Designing a nanobody against a RelE/ParE family toxin

The target was a RelE/ParE family toxin from a type II toxin-antitoxin system in Caulobacteraceae. Its site was a mostly helical surface where hydrophobic and charged side chains sat close together.

Target sequence: MRRLDITARARRDTAAALRDSLRNFGPVAVDRYILLIEQAYADLCADPERPGARPDPEISPDLRLYPLRLSRMRVPPEDRVGRPRHIVAFRFDGATVRIVRLLHDGMDLPRRLG

Starting binder, a 122-residue nanobody: QVQLQESGGGSVQAGGSLKLSCAASGRTDSILYMGWFRQAPGQDREFVATITRVGTTDYADSVKGRFTISRDNAKNTGYLQMNSLKPEDTAVYYCAAFDLLYPSSSDDVDYWGQGTQVTVSS

The two are predicted to dock like this:
Amino acid sequence: MRRLDITARARRDTAAALRDSLRNFGPVAVDRYILLIEQAYADLCADPERPGARPDPEISPDLRLYPLRLSRMRVPPEDRVGRPRHIVAFRFDGATVRIVRLLHDGMDLPRRLG
Amino acid sequence: QVQLQESGGGSVQAGGSLKLSCAASGRTDSILYMGWFRQAPGQDREFVATITRVGTTDYADSVKGRFTISRDNAKNTGYLQMNSLKPEDTAVYYCAAFDLLYPSSSDDVDYWGQGTQVTVSS
């Protein structure tokens, strides 16, 4: 199981997403989103090449993208986010998964990742 | 707009235990993490432990297995149970609160408590 490393930019992305969730949907929604993010990062540390963790060379040659929704069903049903909209951009090596960004799926990913 | 008040510090012999408490007041629904940092004389504040709103914890390597962080969201209070204390644990301990998931340093802290002294005699 690889170590988790989260860049400063990814921590800021995550804080922004959680502040928006609190503002728009309240603390229960925030708690559910925290659980989903933690599940997704654990799933990537266990297998960074899991289904849906896809390279996209048109965006960046060394980054992979993983939609949070693909970890949704691994959270207990009572704690699930209904329609998670964020995508994890990450890279990995033999020892570490590095989370580079957490981006909303409505964003222009080439510009945000370039 | 969040105020943090620590309690439970004091003096203890090596091998002893202390439990610190941190009561939060104000706009506490925005607190994503509560945590503890410590500062020995002449040193920078160092990370000790954090806990999320959902109970996920992280610890500095130097305290793993000896310290346990917890929180009670209904009481807006965090706790640090410190067991098997060593003289090198002597420091001022600060409660911290964060709006940021996965904080990595004291620069990420949004609110600090006043600090409480912990002294461990050999």

All structures and binding effects here were predicted by computer, not measured. Residues are numbered sequentially along each chain, without an antibody numbering scheme. A script chose the replacements and applied them to the running best, initially the starting binder.

Design 1. The p.Val54Asp change seemed to hurt predicted binding. It put a negative charge in place of a small hydrophobic side chain in the binder's CDR2 loop. Neither version settled into a reliable position on the toxin, so no contacts could explain the loss.

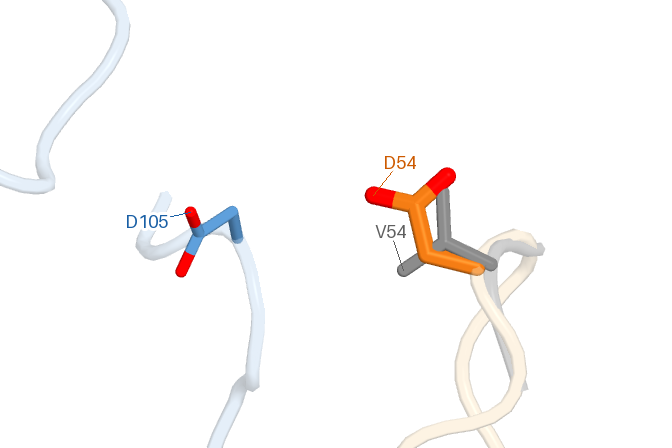
The p.Val54Asp replacement near target Asp105, with the old binder laid onto the new pose, the old side chain gray, the new one orange and the target residue blue. Only one of the repeated predictions is pictured each time, with dashes for its possible hydrogen bonds; the discussion ignores those that don't recur across predictions.

Design 2. Computationally, the binder carrying p.Asp99Leu bound comparably to the running best. In CDR3, the aspartate had no dependable placement, and the leucine only grazed target Ala15. Trading a charge for that faint hydrophobic contact made no clear difference, so the starting binder stayed.

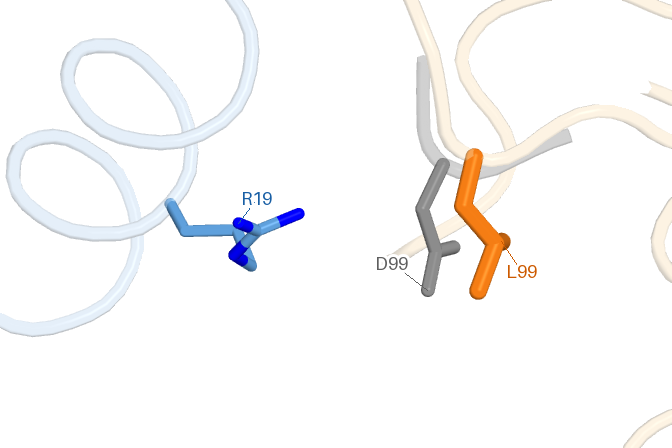
The p.Asp99Leu replacement, shown with target Arg19.

Design 3. For p.Arg53Tyr, the predicted effect on binding was unfavorable. A flexible, positively charged CDR2 side chain became a neutral aromatic one. Arginine may have offered something tyrosine could not, but both poses were too uncertain to identify a partner on the target.

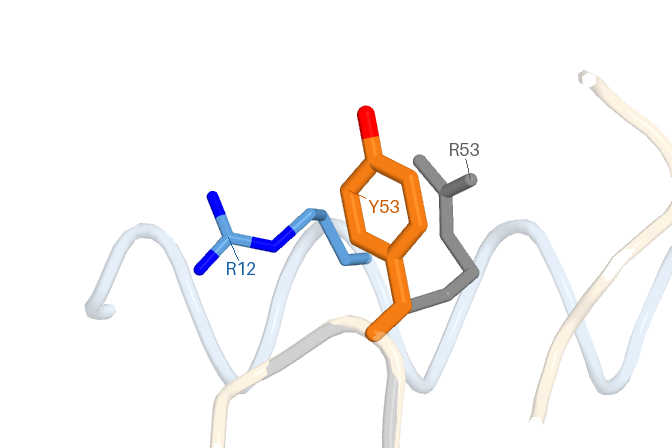
The p.Arg53Tyr replacement near target Arg12, with the old binder laid onto the new pose.

Design 4. Here's my read on p.Thr56Lys + p.Leu101Thr + p.Tyr102Lys + p.Ser104Asp: probably a loss in predicted affinity. The set added charges to CDR2 and CDR3 while removing a leucine and an aromatic ring from CDR3. With no trustworthy pose before or after, I could not trace the loss to any contact or single replacement.

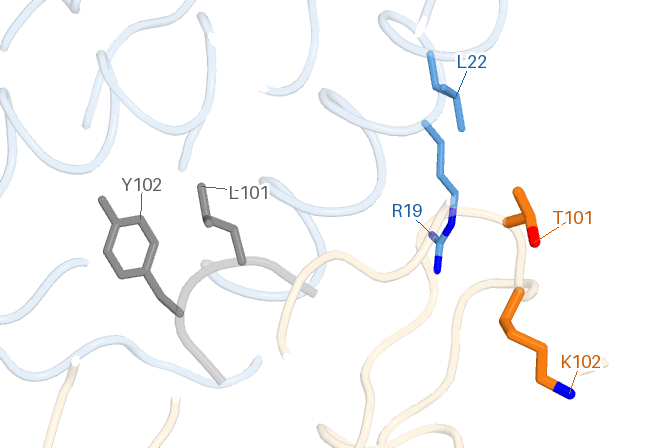
The p.Tyr102Lys + p.Leu101Thr replacements near target Arg19 and Leu22, with the old binder laid onto the new pose.

Design 5. The p.Leu32Glu change appeared to weaken modelled binding. It made a hydrophobic CDR1 position acidic. Burying a carboxylate without a partner is generally costly, though that remained a guess here because neither binder could be placed with confidence.

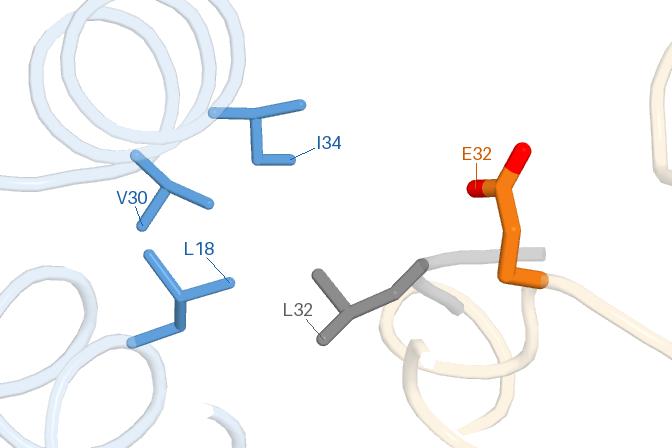
The p.Leu32Glu replacement, shown with target Leu18, Val30 and Ile34.

Design 6. In the computation, the binder carrying p.Leu101Thr bound less well than the running best. This isolated one replacement from design 4, showing that a shorter, more polar side chain at this CDR3 position was a setback by itself. The poses were again too uncertain to say why.

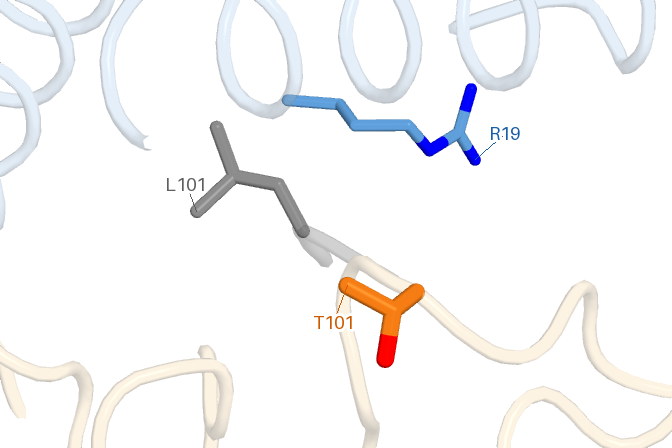
The p.Leu101Thr replacement near target Arg19, with the old binder laid onto the new pose.

Design 7. For p.Ser30Asp + p.Tyr33Thr + p.Leu100Phe + p.Ser104Ala, the predicted effect on binding was strongly favorable. The previously unsettled binder now took up a defined pose. In CDR1, Asp30 brushed target Leu22, while Thr33 made no consistent contact. In CDR3, Phe100 rested against target Arg11, which binder Ala104 just reached. These modest contacts did not readily explain so large a gain, and no replacement could be credited alone. Perhaps the set changed how the loops were presented. It became the running best.

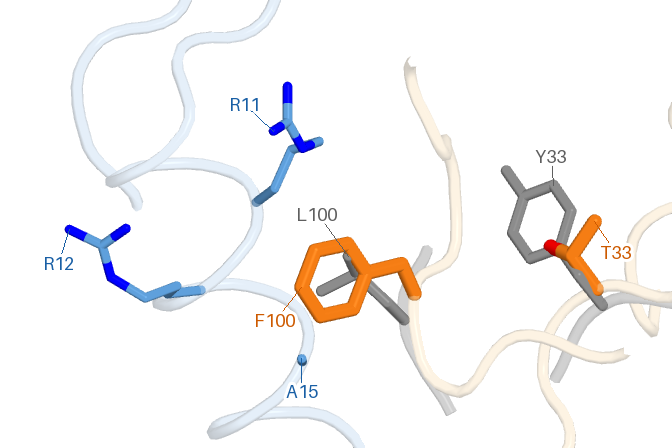
The p.Leu100Phe + p.Tyr33Thr replacements, shown with target Arg11, Arg12 and Ala15.

Design 8. My read on p.Arg53Val: probably a large loss in predicted affinity. Binder Arg53 had formed a salt bridge with target Asp31 and lain against target Ile34. With valine, the binder no longer had a reliable pose. Arginine likely suited this spot because it pairs a charged tip with a long stem that can cover hydrophobic surface. Valine lacked both the charge and the reach.

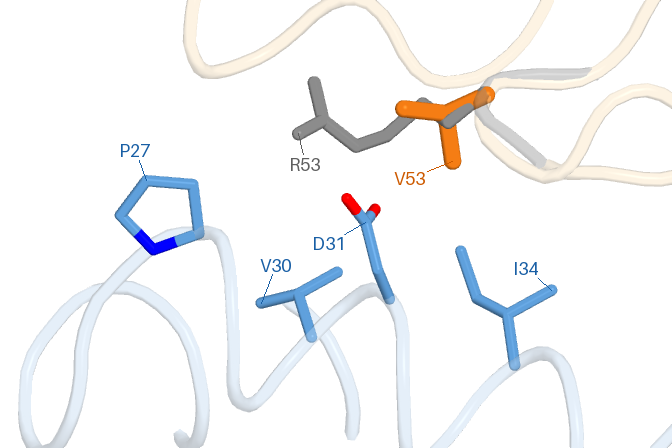
The p.Arg53Val replacement near target Pro27, Val30, Asp31 and Ile34, with the variant laid onto the earlier design's pose.

Design 9. The p.Asp30Leu change seemed to do nothing for predicted binding. Binder Asp30 had only skimmed target Leu22, and the leucine found no lasting contact. A salt bridge appeared elsewhere, between binder Asp108 and target Arg11, without a net benefit. This CDR1 position looked peripheral, and the aspartate stayed.

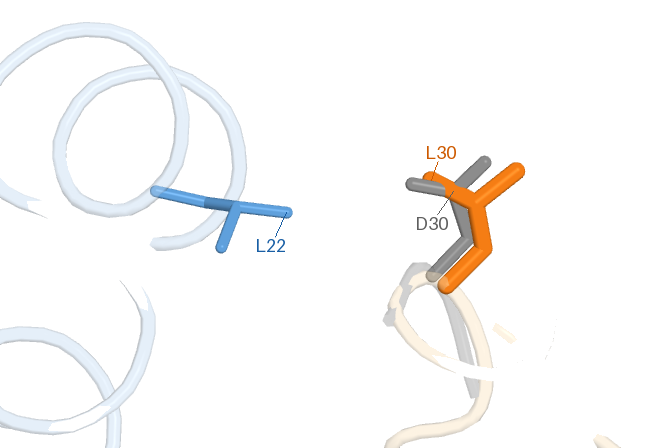
The p.Asp30Leu replacement, shown with target Leu22.

Design 10. Computationally, the binder carrying p.Asp30Thr + p.Thr52Val + p.Arg53Tyr + p.Asp99Asn bound far less well than the running best. The defined pose disappeared, and with it the salt bridges from binder Arg53 to target Asp31 and from binder Asp99 to target Arg19. Binder Asp30 and Thr52 had made only glancing contact, with target Leu22 and Glu38 respectively. Designs 3 and 8 made the missing arginine a plausible cause, but this set did not isolate it.

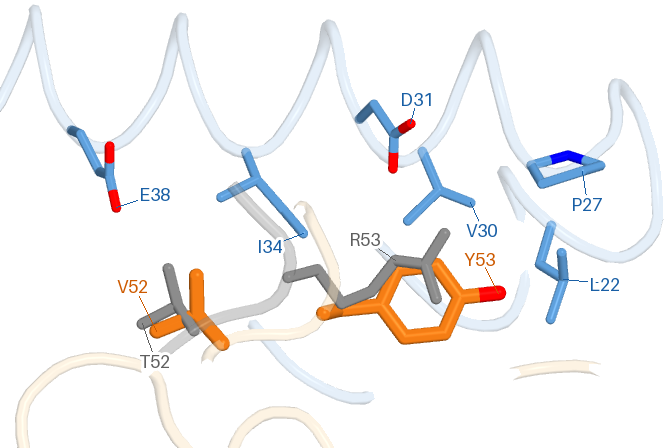
The p.Arg53Tyr + p.Thr52Val replacements, shown with target Leu22, Pro27, Val30, Asp31, Ile34 and Glu38.

Design 11. For p.Leu32Tyr, the computed effect on binding was unfavorable. Binder Leu32 had nestled against target Leu18, and tyrosine kept that contact while extending to target Val30. Elsewhere, binder Asp99 lost its salt bridge to target Arg19, and binder Tyr102 lost its hydrogen bond to target Glu38. The larger CDR1 side chain may have nudged the binder enough to disturb CDR3.

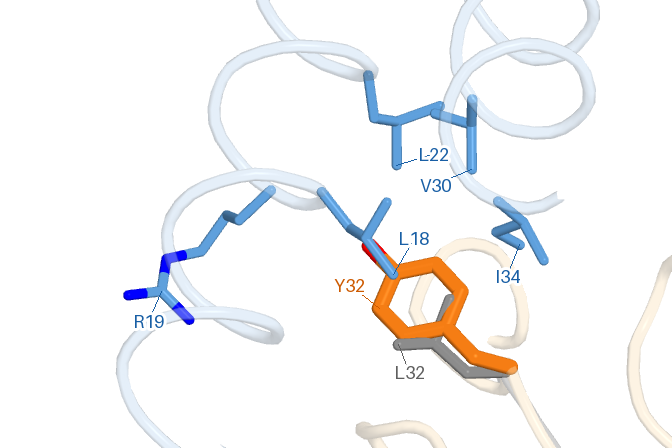
The p.Leu32Tyr replacement, shown with target Leu18, Arg19, Leu22, Val30 and Ile34.

Design 12. Here's how I read p.Val54Arg + p.Phe100Asp + p.Leu101Gly + p.Tyr102His: probably a steep drop in predicted affinity. Binder Val54 had sat against target Asp31, Ile34 and Leu35, while binder Phe100 and Leu101 had met target Arg11 and Ile34 respectively. Binder Tyr102 had fitted among target Ile6, Glu38 and Tyr41, hydrogen bonding to the glutamate. The variant had no dependable pose. Removing so much nonpolar surface probably undid the interface, though each replacement's share was unknown.

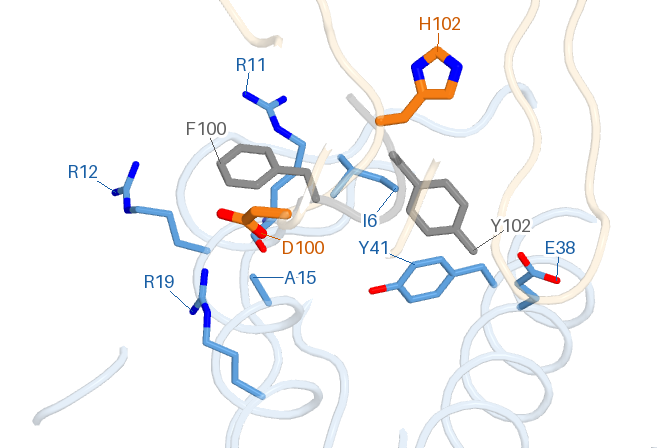
The p.Tyr102His + p.Phe100Asp replacements near target Ile6, Arg11, Ala15, Glu38 and Tyr41, with the variant laid onto the earlier design's pose.

Design 13. The p.Asp108Trp change seemed to hurt computed binding. In CDR3, the aspartate had hardly reached target Arg11, whereas tryptophan lay against both Ala8 and Arg11. Binder Phe100 gained packing with target Arg12 and Ala15, and binder Tyr102 gained a backbone hydrogen bond to target Arg11. The salt bridge from binder Asp99 to target Arg19 was lost. These contacts did not clearly explain the decline, and the aspartate was kept.

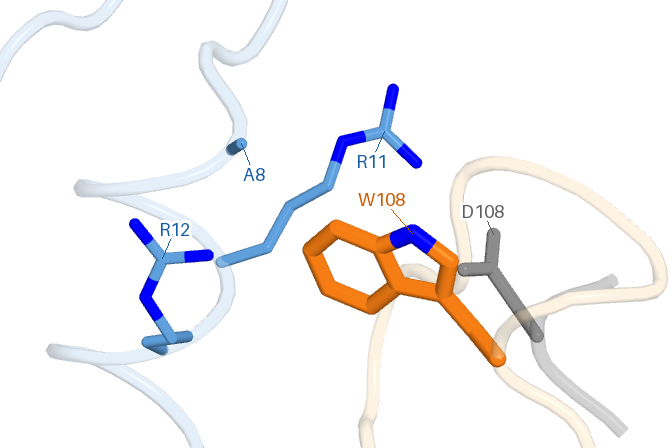
The p.Asp108Trp replacement, shown with target Ala8, Arg11 and Arg12.

Design 14. Computationally, the binder carrying p.Phe100Leu bound more favorably than the running best, and took its place. Where phenylalanine had pressed on target Arg11, leucine lightly touched target Arg11, Arg12 and Ala15. Binder Tyr102 gained a backbone hydrogen bond to target Arg11, so the smaller side chain may have let CDR3 settle better. The salt bridge from binder Asp99 to target Arg19 disappeared again, suggesting it was dispensable. Because this restored the original leucine, the other three replacements from design 7 were together enough for the gain over the start.

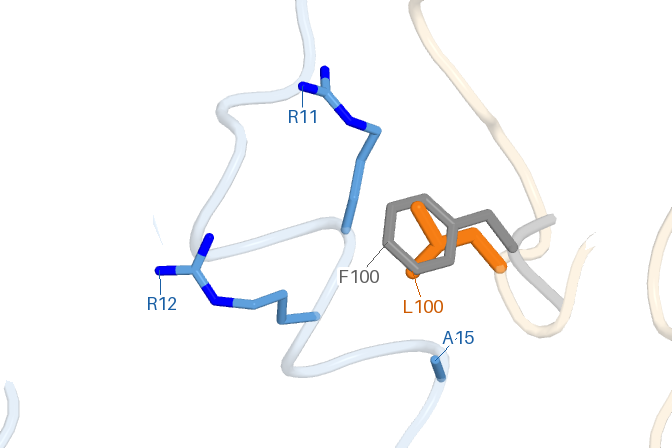
The p.Phe100Leu replacement, shown with target Arg11, Arg12 and Ala15.

Design 15. For p.Asp99Leu, the predicted effect on binding was favorable, and it was carried forward. Binder Asp99 had been grazing target Ala15 and Arg19, and leucine kept only the faint contact with Ala15. With no new packing to credit, the benefit may have come from removing a poorly paired charge beside the interface. The same replacement had been neutral in design 2, perhaps because that binder had no settled interface to refine.

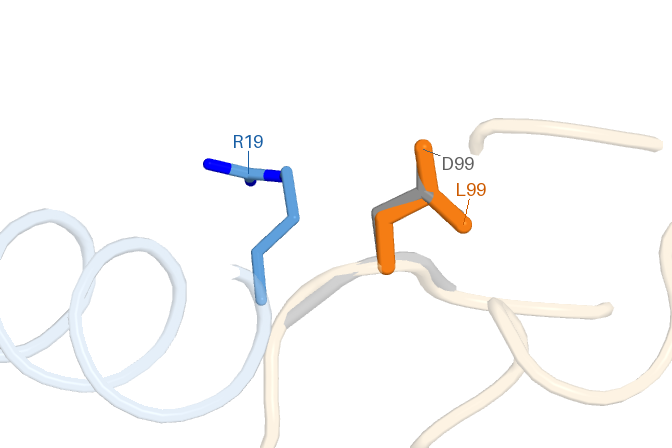
The p.Asp99Leu replacement, drawn with target Arg19.

Design 16. My read on p.Leu32Phe + p.Leu99Asp + p.Leu101Ala + p.Tyr102Thr: probably a large loss in computed affinity. Binder Leu101 had filled the space among target Thr14, Leu18 and Ile34, but alanine scarcely reached Leu18. Binder Tyr102 had leaned on target Ile6 and hydrogen bonded to Arg11 and Glu38, whereas threonine only brushed Ile6 and Arg11. Binder Asp29 also lost its packing against target Leu22. On the other hand, binder Phe32 spread from target Leu18 to Leu22 and Val30, binder Asp99 regained its salt bridge with target Arg19, and binder Leu100 packed against target Ala15. Those gains apparently could not offset a hollowed-out CDR3, although no replacement was isolated.

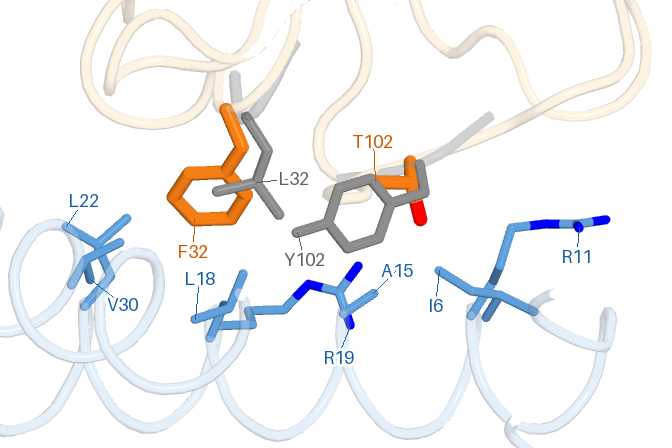
The p.Leu32Phe + p.Tyr102Thr replacements, shown with target Ile6, Arg11, Leu18, Leu22 and Val30.

Design 17. The p.Leu101Phe change seemed to hurt predicted binding badly. The ring kept leucine's contacts with target Leu18 and Ile34 but traded target Thr14 for Glu38. Binder Tyr102 lost its hydrogen bond to that glutamate, and binder Asp29 stopped packing against target Leu22. A new backbone hydrogen bond between binder Leu99 and target Arg19 did not compensate. Since the smaller threonine had also fared worse, this position probably depended on leucine's size and shape.

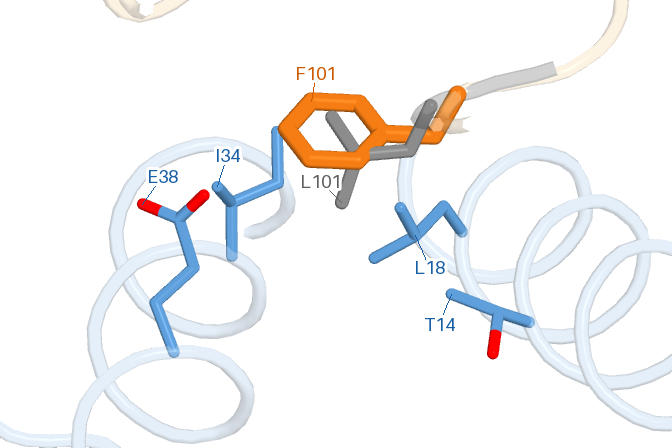
The p.Leu101Phe replacement, shown with target Thr14, Leu18, Ile34 and Glu38.

Design 18. Computationally, the binder carrying p.Arg53Gly bound far less favorably than the running best. Removing the side chain erased the salt bridge to target Asp31 and the packing against target Ile34, leaving this CDR2 position without a stable contact. Together with the tyrosine and valine results, that suggested a need for arginine's combination of charge and length.

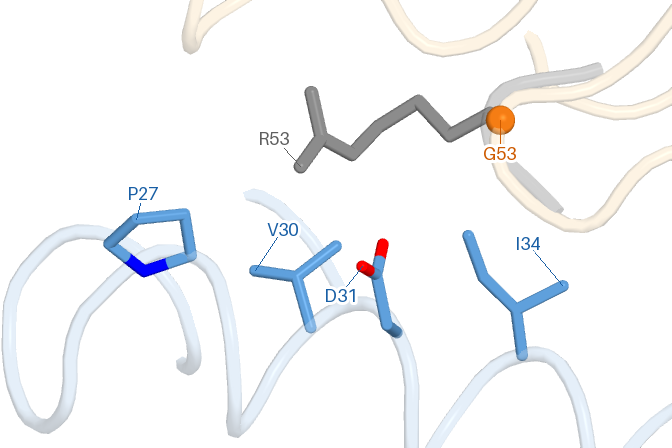
The p.Arg53Gly replacement, shown with target Pro27, Val30, Asp31 and Ile34.

The overall best was design 15, which differed from the start by p.Ser30Asp + p.Tyr33Thr + p.Asp99Leu + p.Ser104Ala. It had a confidently modelled interface and far better predicted binding than the starting binder.

Final sequence: QVQLQESGGGSVQAGGSLKLSCAASGRTDDILTMGWFRQAPGQDREFVATITRVGTTDYADSVKGRFTISRDNAKNTGYLQMNSLKPEDTAVYYCAAFLLLYPASSDDVDYWGQGTQVTVSS

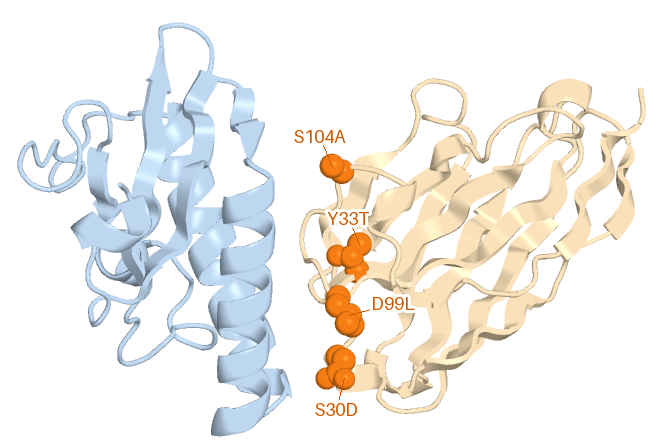
The whole final complex, with the target pale blue, the binder pale orange and the side chains that differ from the start as orange spheres.

The main contacts all came from residues present at the start, so the retained replacements may have worked by helping them engage. In CDR2, the predictions favored a long, positive side chain at binder position 53, where arginine paired with target Asp31 and covered Ile34. Binder Val54 packed against target Asp31, Ile34 and Leu35, and binder Thr56 hydrogen bonded to target Glu38. In CDR1, they favored leucine at position 32 against target Leu18, with binder Asp29 resting on target Leu22.

In CDR3, the predictions favored leucine over aspartate at position 99, and over phenylalanine at position 100, beside target Arg11. They also favored leucine at 101, among target Thr14, Leu18 and Ile34. Binder Tyr102 supplied a ring against target Ile6, a hydrogen bond to Glu38 and a backbone hydrogen bond to Arg11, though it was never replaced alone.

The predictions argued against losing binder Arg53, putting acids at positions 32 or 54, shrinking Leu101, or adding aromatic bulk at 32, 101 or 108. Overall, they favored medium-sized aliphatic side chains on this toxin's hydrophobic helical surface, flanked by well-placed polar partners for its Asp31 and Glu38.